# Minibinder variants against a Bacillaceae FeS cluster biogenesis protein

The target is an FeS cluster biogenesis domain-containing protein from Bacillaceae.

Target sequence: MKLRITEEAKQQLEQIQDPERPLIRLFYDTEGCGCGVNGLPTIRLEKEERPTDRKVENEDYSVIIDDQQATFFKKDMKLDFMRGTFRLSSPDGILNPIIPIKDVKEGATV

Starting binder sequence: SGRNLRRVDRIVERLERLVNVFDEVVDNGDKELFRQLGGMRIMTFRMFRDLRRFIKRLIKKARGASRRFLKRKLRKAKRLRRRFIRTLARN

The predicted pose of the binder on its target:
Amino acid sequence: MKLRITEEAKQQLEQIQDPERPLIRLFYDTEGCGCGVNGLPTIRLEKEERPTDRKVENEDYSVIIDDQQATFFKKDMKLDFMRGTFRLSSPDGILNPIIPIKDVKEGATV
Amino acid sequence: SGRNLRRVDRIVERLERLVNVFDEVVDNGDKELFRQLGGMRIMTFRMFRDLRRFIKRLIKKARGASRRFLKRKLRKAKRLRRRFIRTLARN
């Protein structure tokens, strides 16, 4: 599993760096869905790995994902930044077209 | 509870952002990007359905200001959904 991070996204990630949360977590956000079936792939800054995490390949950042959530993501992914928000995509299509900076810094806030 | 009210508020905010993305894509005439959003279009409708169900469950237990807040958010969710449908029809 690989995450490519574009130069634009790197620049924004450097602006919101948090020494207390050095990891980037990919996670499947089921906020507002009581059934756990409907969710949005997204990212957040994270403090530490969990025993159930696996690494996601990236040459510049420590990227992690929970093993059980990996099925909601793709083998090859791209994180981009455009028009003030992040976008997560794969060759198969857009996984999440708008990830606000606030959500990355604070996580899924629910 | 206060946690559930904040959760409703944030889901409505997320849906509004998604609808704004579709508005922009349709207004720009970007047919390829619209096609790539096919899965997100389906998910957006599911999120509206799930939000409606969640709010209705909370209203049954709510009283006073909490009930009024939930009814306001339900109305906003319905307006957003109608806007989304109109946006898709313009494509």

Every structure and every statement about binding here comes from computation, not from experiment.

Step 1. The starting binder, our first parent sequence, receives Arg7Lys/Arg10Ala/Ile11Leu in helix 1, and the predicted effect is negative. In the parent, Arg10 hydrogen-bonds to target Thr109 and rests against target Glu31 and Val110, while binder Arg7 and Ile11 lie along the target's Thr30–Cys33 loop. Alanine cannot make those side-chain hydrogen bonds, but the variant cannot be placed reliably on the target, and no single edit can be blamed.

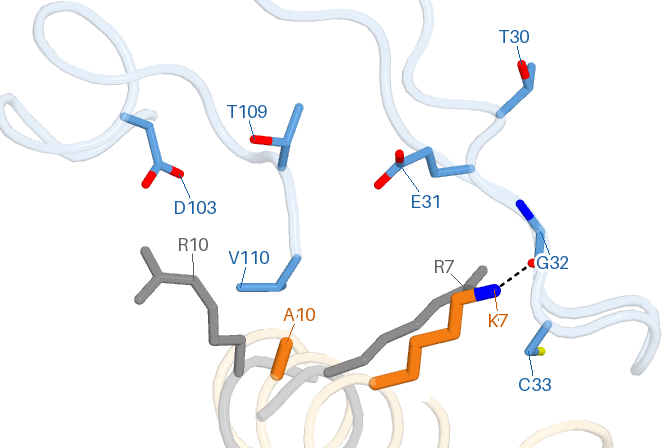
Arg7Lys and Arg10Ala near target Glu31, Thr109 and Val110, with old side chains gray, new ones orange and target residues blue. The close-ups each come from a single predicted structure, whose polar contacts are dashed; only those that persist from model to model count as bonds in the text.

Step 2. Glu24Gly, in helix 1, has a strongly negative predicted effect. Glu24 forms a salt bridge with target Arg83, and without it the model finds no dependable binding arrangement. Glycine both removes the charge and tends to loosen helices, so either could contribute.

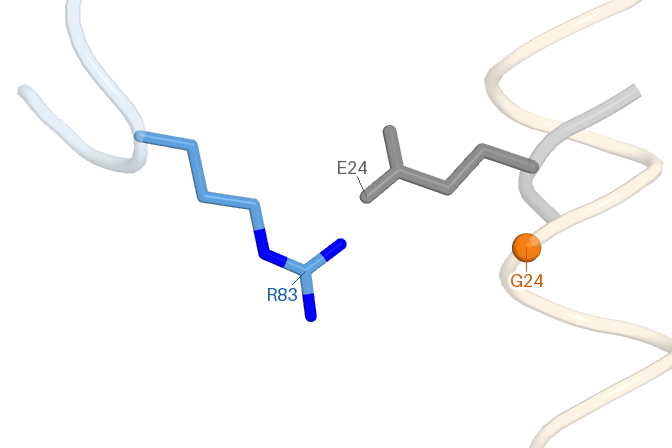
Glu24Gly beside target Arg83.

Step 3. For Leu37Tyr, in helix 2, the predicted effect is negative. Leu37 sits on a hydrophobic patch formed by target Ile94 and Pro97. The variant's placement is uncertain, but a larger ring with a polar tip may suit this patch less well than leucine.

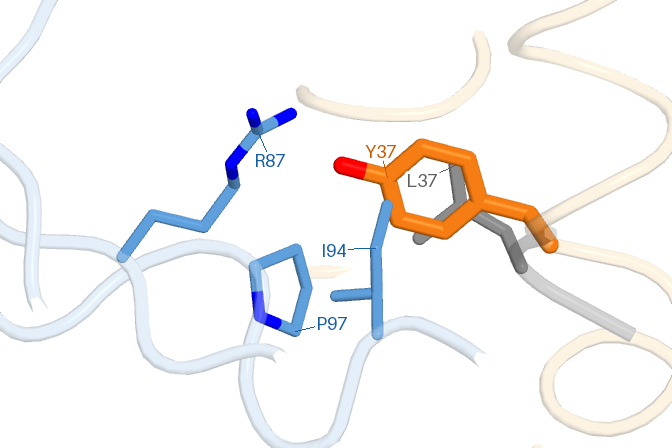
Leu37Tyr with target Arg87, Ile94 and Pro97.

Step 4. Arg17Leu, in helix 1, gives a negative predicted effect. Arg17 lies across target Ile98 and Pro100 and pairs its charge with target Asp103. Leucine offers hydrocarbon without that reach or charge, which may be why no convincing complex emerges.

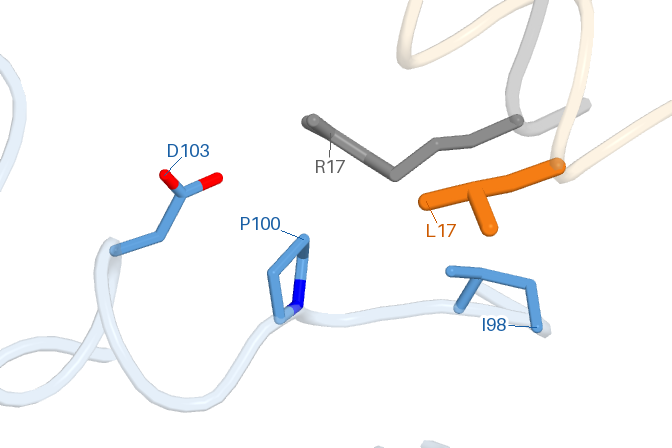
Arg17Leu with target Ile98, Pro100 and Asp103.

Step 5. With Met43Gln, in helix 2, the predicted effect is strongly positive. Methionine leans on target Leu40, whereas glutamine hydrogen-bonds to target Tyr28 and the backbone of target Gly39. An amide on a side chain of similar length apparently satisfies polar groups that methionine leaves unused. Binder Arg10 stops packing against target Thr109, evidently a tolerable loss. This variant becomes the parent sequence.

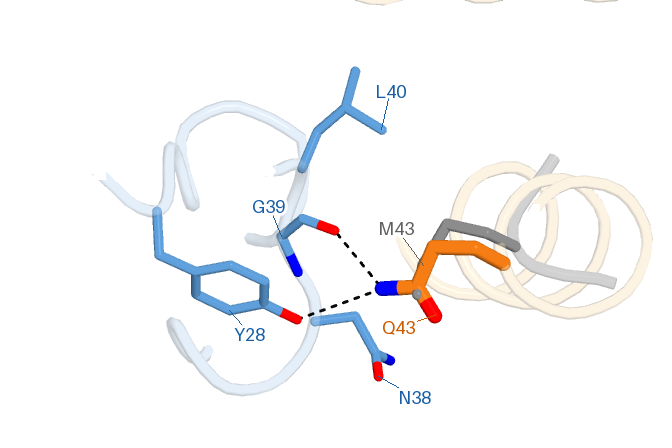
Met43Gln among target Tyr28, Asn38, Gly39 and Leu40.

Step 6. Asp50Leu changes helix 2, and its predicted effect is negative. Aspartate hydrogen-bonds to target Asn38, while leucine instead touches target Val37. The new hydrophobic contact seems not to repay the lost polar one.

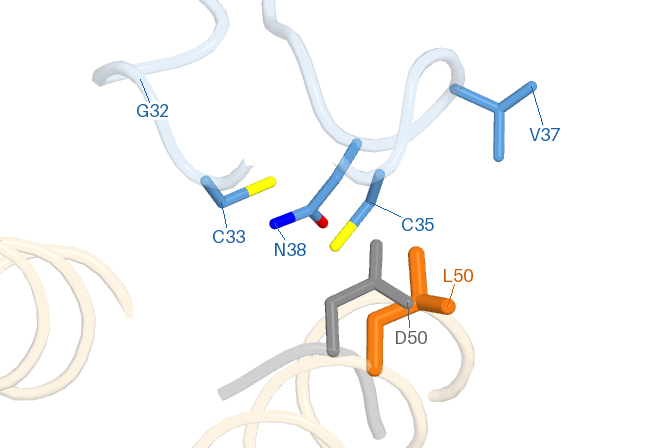
Asp50Leu near target Cys33, Val37 and Asn38.

Step 7. The predicted effect of Ile11Val/Arg14Leu/Glu24Arg, all in helix 1, is negative. Binder position 11 exchanges contact with target Glu31 and Gly32 for target Val37. Leu14 still meets target Leu40 but lacks the salt bridge to target Asp29, which binder Arg10 takes over. At position 24, attraction to target Arg83 gives way to positive charges close together. The charge changes are plausible causes, though this step does not separate them.

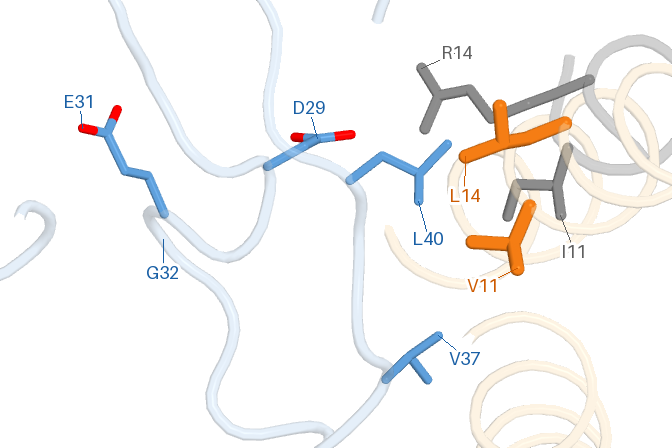
Arg14Leu and Ile11Val with target Asp29, Glu31, Gly32, Val37 and Leu40.

Step 8. Arg17Phe produces a strongly negative predicted effect. In this parent, Arg17 contacts target Ile98 and Pro100 without a salt bridge to target Asp103, so loss of that bridge is not the explanation. A rigid ring may fit poorly where a flexible chain lay, although the modelled complex is too uncertain to show it.

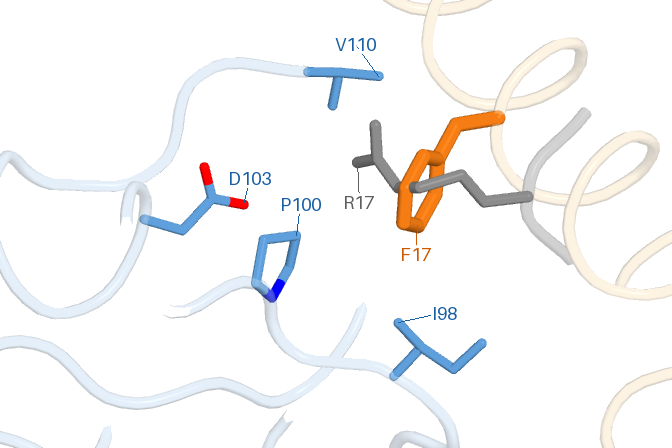
Arg17Phe near target Ile98, Pro100, Asp103 and Val110.

Step 9. Together, Arg7Gly/Val21Met/Gln43Tyr have a negative predicted effect. Gly7 gives up a hydrogen bond to the backbone of target Cys33, while Met21 keeps valine's contacts with target Pro97 and Ile98. Tyr43 lies along target Asn38, Gly39 and Leu40 and bonds to the Asn38 backbone, replacing glutamine's bonds to target Tyr28 and Gly39. Binder Asp50 also loses its bond to target Asn38. The disturbed hydrogen bonding may outweigh the added packing, but each edit's share is unknown.

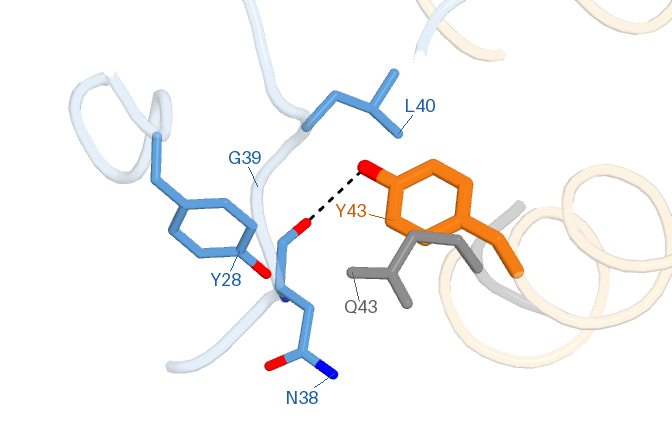
Gln43Tyr among target Tyr28, Asn38, Gly39 and Leu40.

Step 10. For Arg14Phe, the predicted effect is strongly negative. The ring preserves contact with target Leu40 but cannot form a salt bridge with target Asp29. Farther along the helix, binder Arg17 loses contact with target Pro100, and binder Val21 with target Pro97. This suggests that packing at position 14 is no substitute for positive charge.

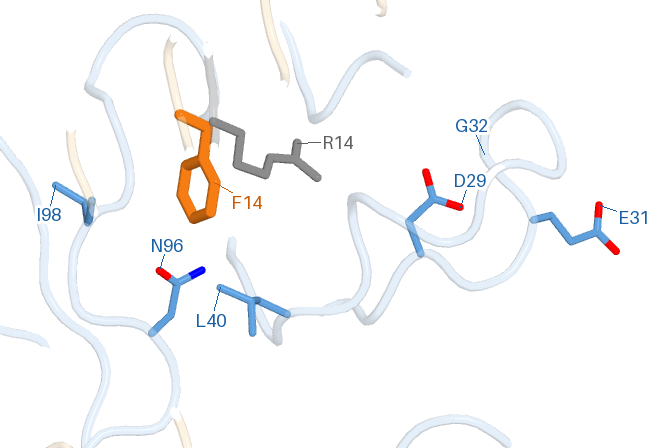
Arg14Phe with target Asp29, Glu31 and Leu40.

Step 11. Arg17Pro has a negative predicted effect. Proline retains contact with target Ile98 but does not reach target Pro100, and it may strain helix 1 because it lacks a backbone NH. The contacts do not explain why it costs less than phenylalanine.

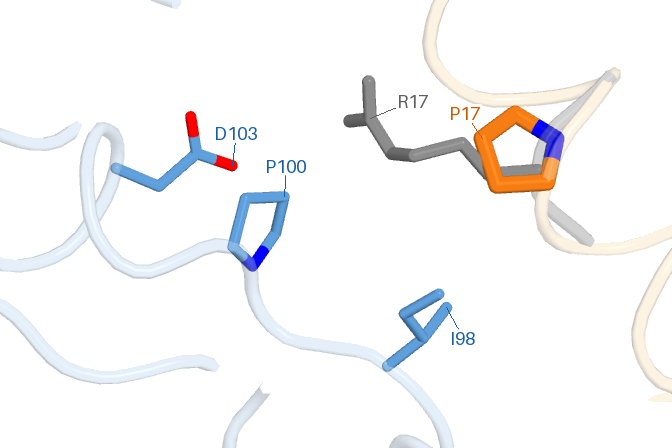
Arg17Pro beside target Ile98, Pro100 and Asp103.

Step 12. Arg46Trp, in helix 2, yields a negative predicted effect. Both side chains rest on target Asn38, and binder Glu13 even gains a salt bridge with target Lys102. The contacts leave this result unexplained.

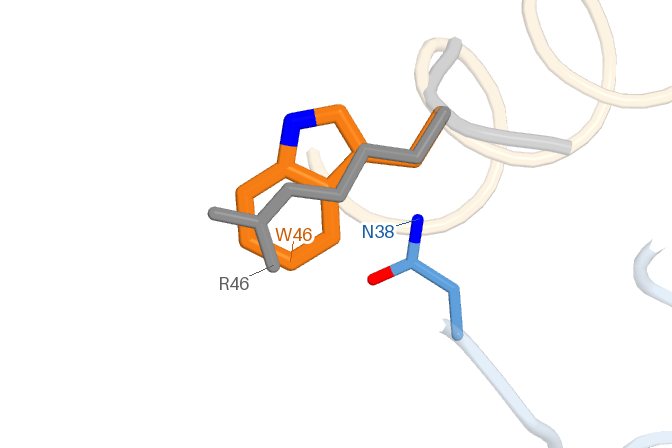
Arg46Trp beside target Asn38.

Step 13. With Ile11Ala, the predicted effect is positive. Isoleucine presses against target Glu31 and Gly32, which alanine only grazes. Meanwhile, binder Asp50 gains packing against target Asn38, and binder Phe54 against target Gly32 and Gly34. The smaller side chain may let this glycine-rich loop settle against helix 2. Ala11 joins Gln43 in the parent sequence.

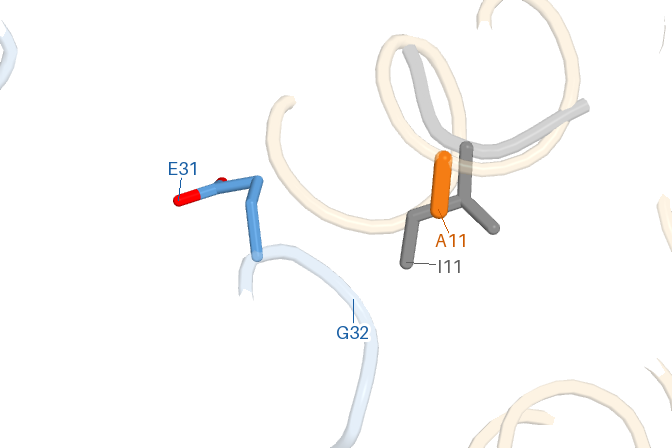
Ile11Ala next to target Glu31 and Gly32.

Step 14. Arg14Lys/Arg46Leu/Met47Leu spans helices 1 and 2, and its predicted effect is positive. Lys14 keeps the salt bridge to target Asp29 and adds one to target Glu31, while giving up arginine's hydrogen bonds to their backbones and its contact with target Leu40. Leu46 stays against target Asn38, and Leu47 adds target Gly39 to methionine's contacts with target Asn38 and Leu40. Elsewhere, binder Leu18 reaches target Leu40 and binder Arg7 bonds to the backbone of target Glu31, though binder Asp50, Phe54 and Arg57 lose some loop contact. Better charge pairing and closer packing could both contribute. All three edits enter the parent sequence and share the credit.

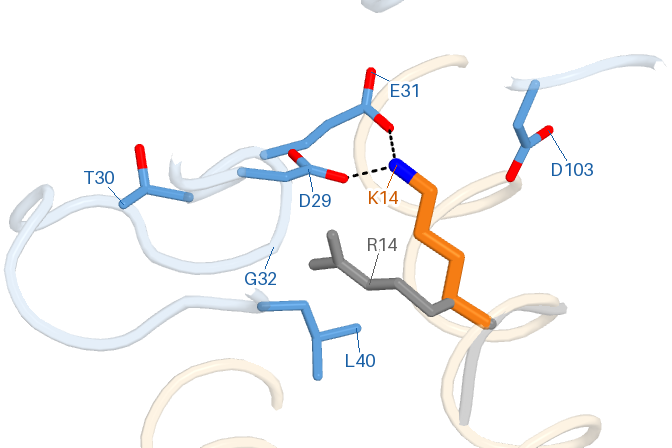
Arg14Lys with target Asp29, Glu31 and Leu40.

Step 15. The predicted effect of Ala11Glu/Lys14Ala/Arg17Phe is strongly negative. The edits remove the lysine that pairs with target Asp29 and Glu31, introduce an acid near that already acidic loop, and replace an arginine that here bridges to target Asp103. Any of these could hurt, and there is no trustworthy model of the complex to distinguish them.

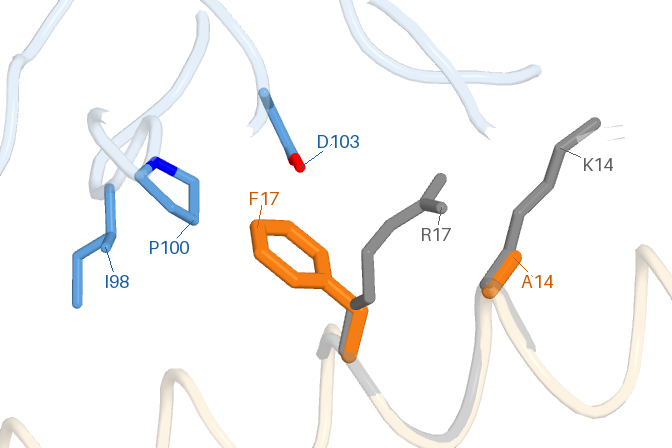
Arg17Phe and Lys14Ala, with the old binder laid onto the new pose, near target Ile98, Pro100 and Asp103.

Step 16. Leu47Phe brings a strongly negative predicted effect. Leucine fits against target Asn38, Gly39 and Leu40, of which phenylalanine keeps only Leu40. Binder Gln43 also loses its hydrogen bond to target Tyr28, as does binder Arg7 to the backbone of target Glu31. The ring is probably too bulky for a site that accepts methionine or leucine.

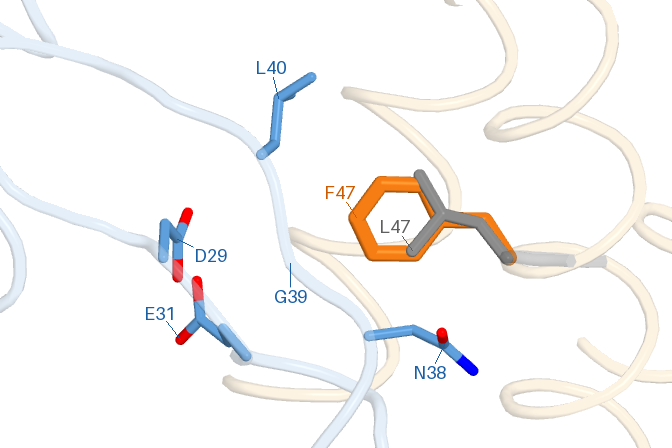
Leu47Phe near target Asn38, Gly39 and Leu40.

Step 17. For Lys14Phe/Arg17Pro/Phe54Trp, the predicted effect is strongly negative. The side chains that formed salt bridges with target Asp29, Glu31 and Asp103 are gone, and a larger ring replaces the one touching target Gly34. The new contacts cannot be modelled with confidence. Phe14 and Pro17 were each unfavorable alone in an earlier parent, so this result says little about Trp54.

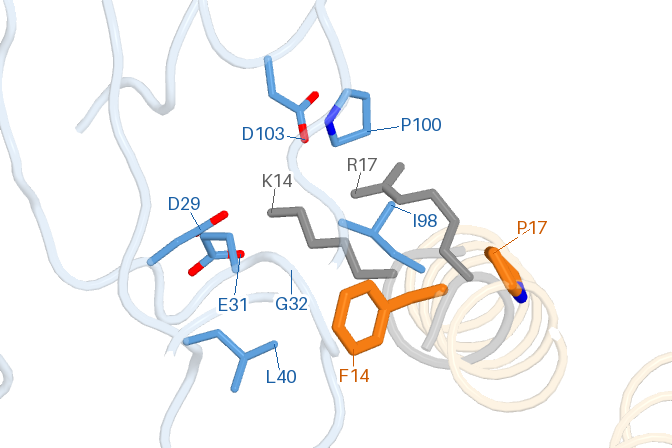
Arg17Pro and Lys14Phe with target Asp29, Glu31, Ile98, Pro100 and Asp103.

The best design overall comes from step 14. It carries Ile11Ala/Arg14Lys/Met43Gln/Arg46Leu/Met47Leu, whose combined predicted effect relative to the start is strongly positive, and its interface is modelled with confidence.

Final binder sequence: SGRNLRRVDRAVEKLERLVNVFDEVVDNGDKELFRQLGGMRIQTFLLFRDLRRFIKRLIKKARGASRRFLKRKLRKAKRLRRRFIRTLARN

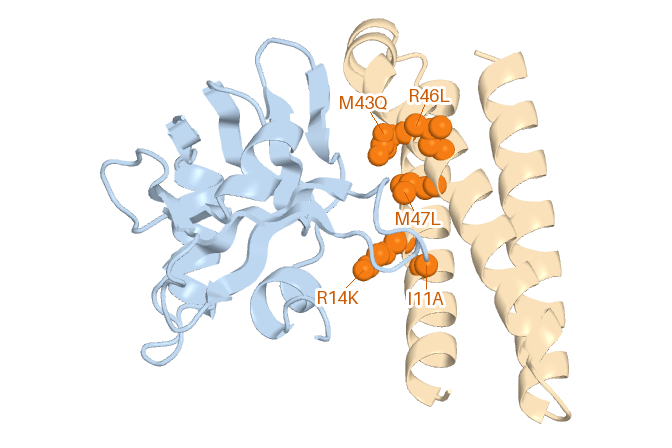
The whole final complex, with the target pale blue, the binder pale orange and side chains that differ from the start as orange spheres.

On binder helix 1, the predictions favor charges that complement the target: a positive residue at 14 facing target Asp29 and Glu31, arginine at 17 lying across target Ile98 and Pro100 toward Asp103, and glutamate at 24 opposite target Arg83. Position 11 does best small, beside the target's glycine-rich loop. Binder Leu18 and Val21, with Leu37 and Met40 from helix 2, cover the hydrophobic surface around target Pro97, though only position 37 is tested alone.

On helix 2, the predictions favor glutamine at 43 to hydrogen-bond with target Tyr28 and Gly39, and aspartate at 50 for target Asn38. Leucines at 46 and 47 fit too, with support only in combination with Lys14. The predictions argue against removing the charges at 14, 17 and 24, trading the polar side chains at 43 and 50 for hydrophobic ones, and placing aromatic rings at 14, 17, 37, 46 or 47.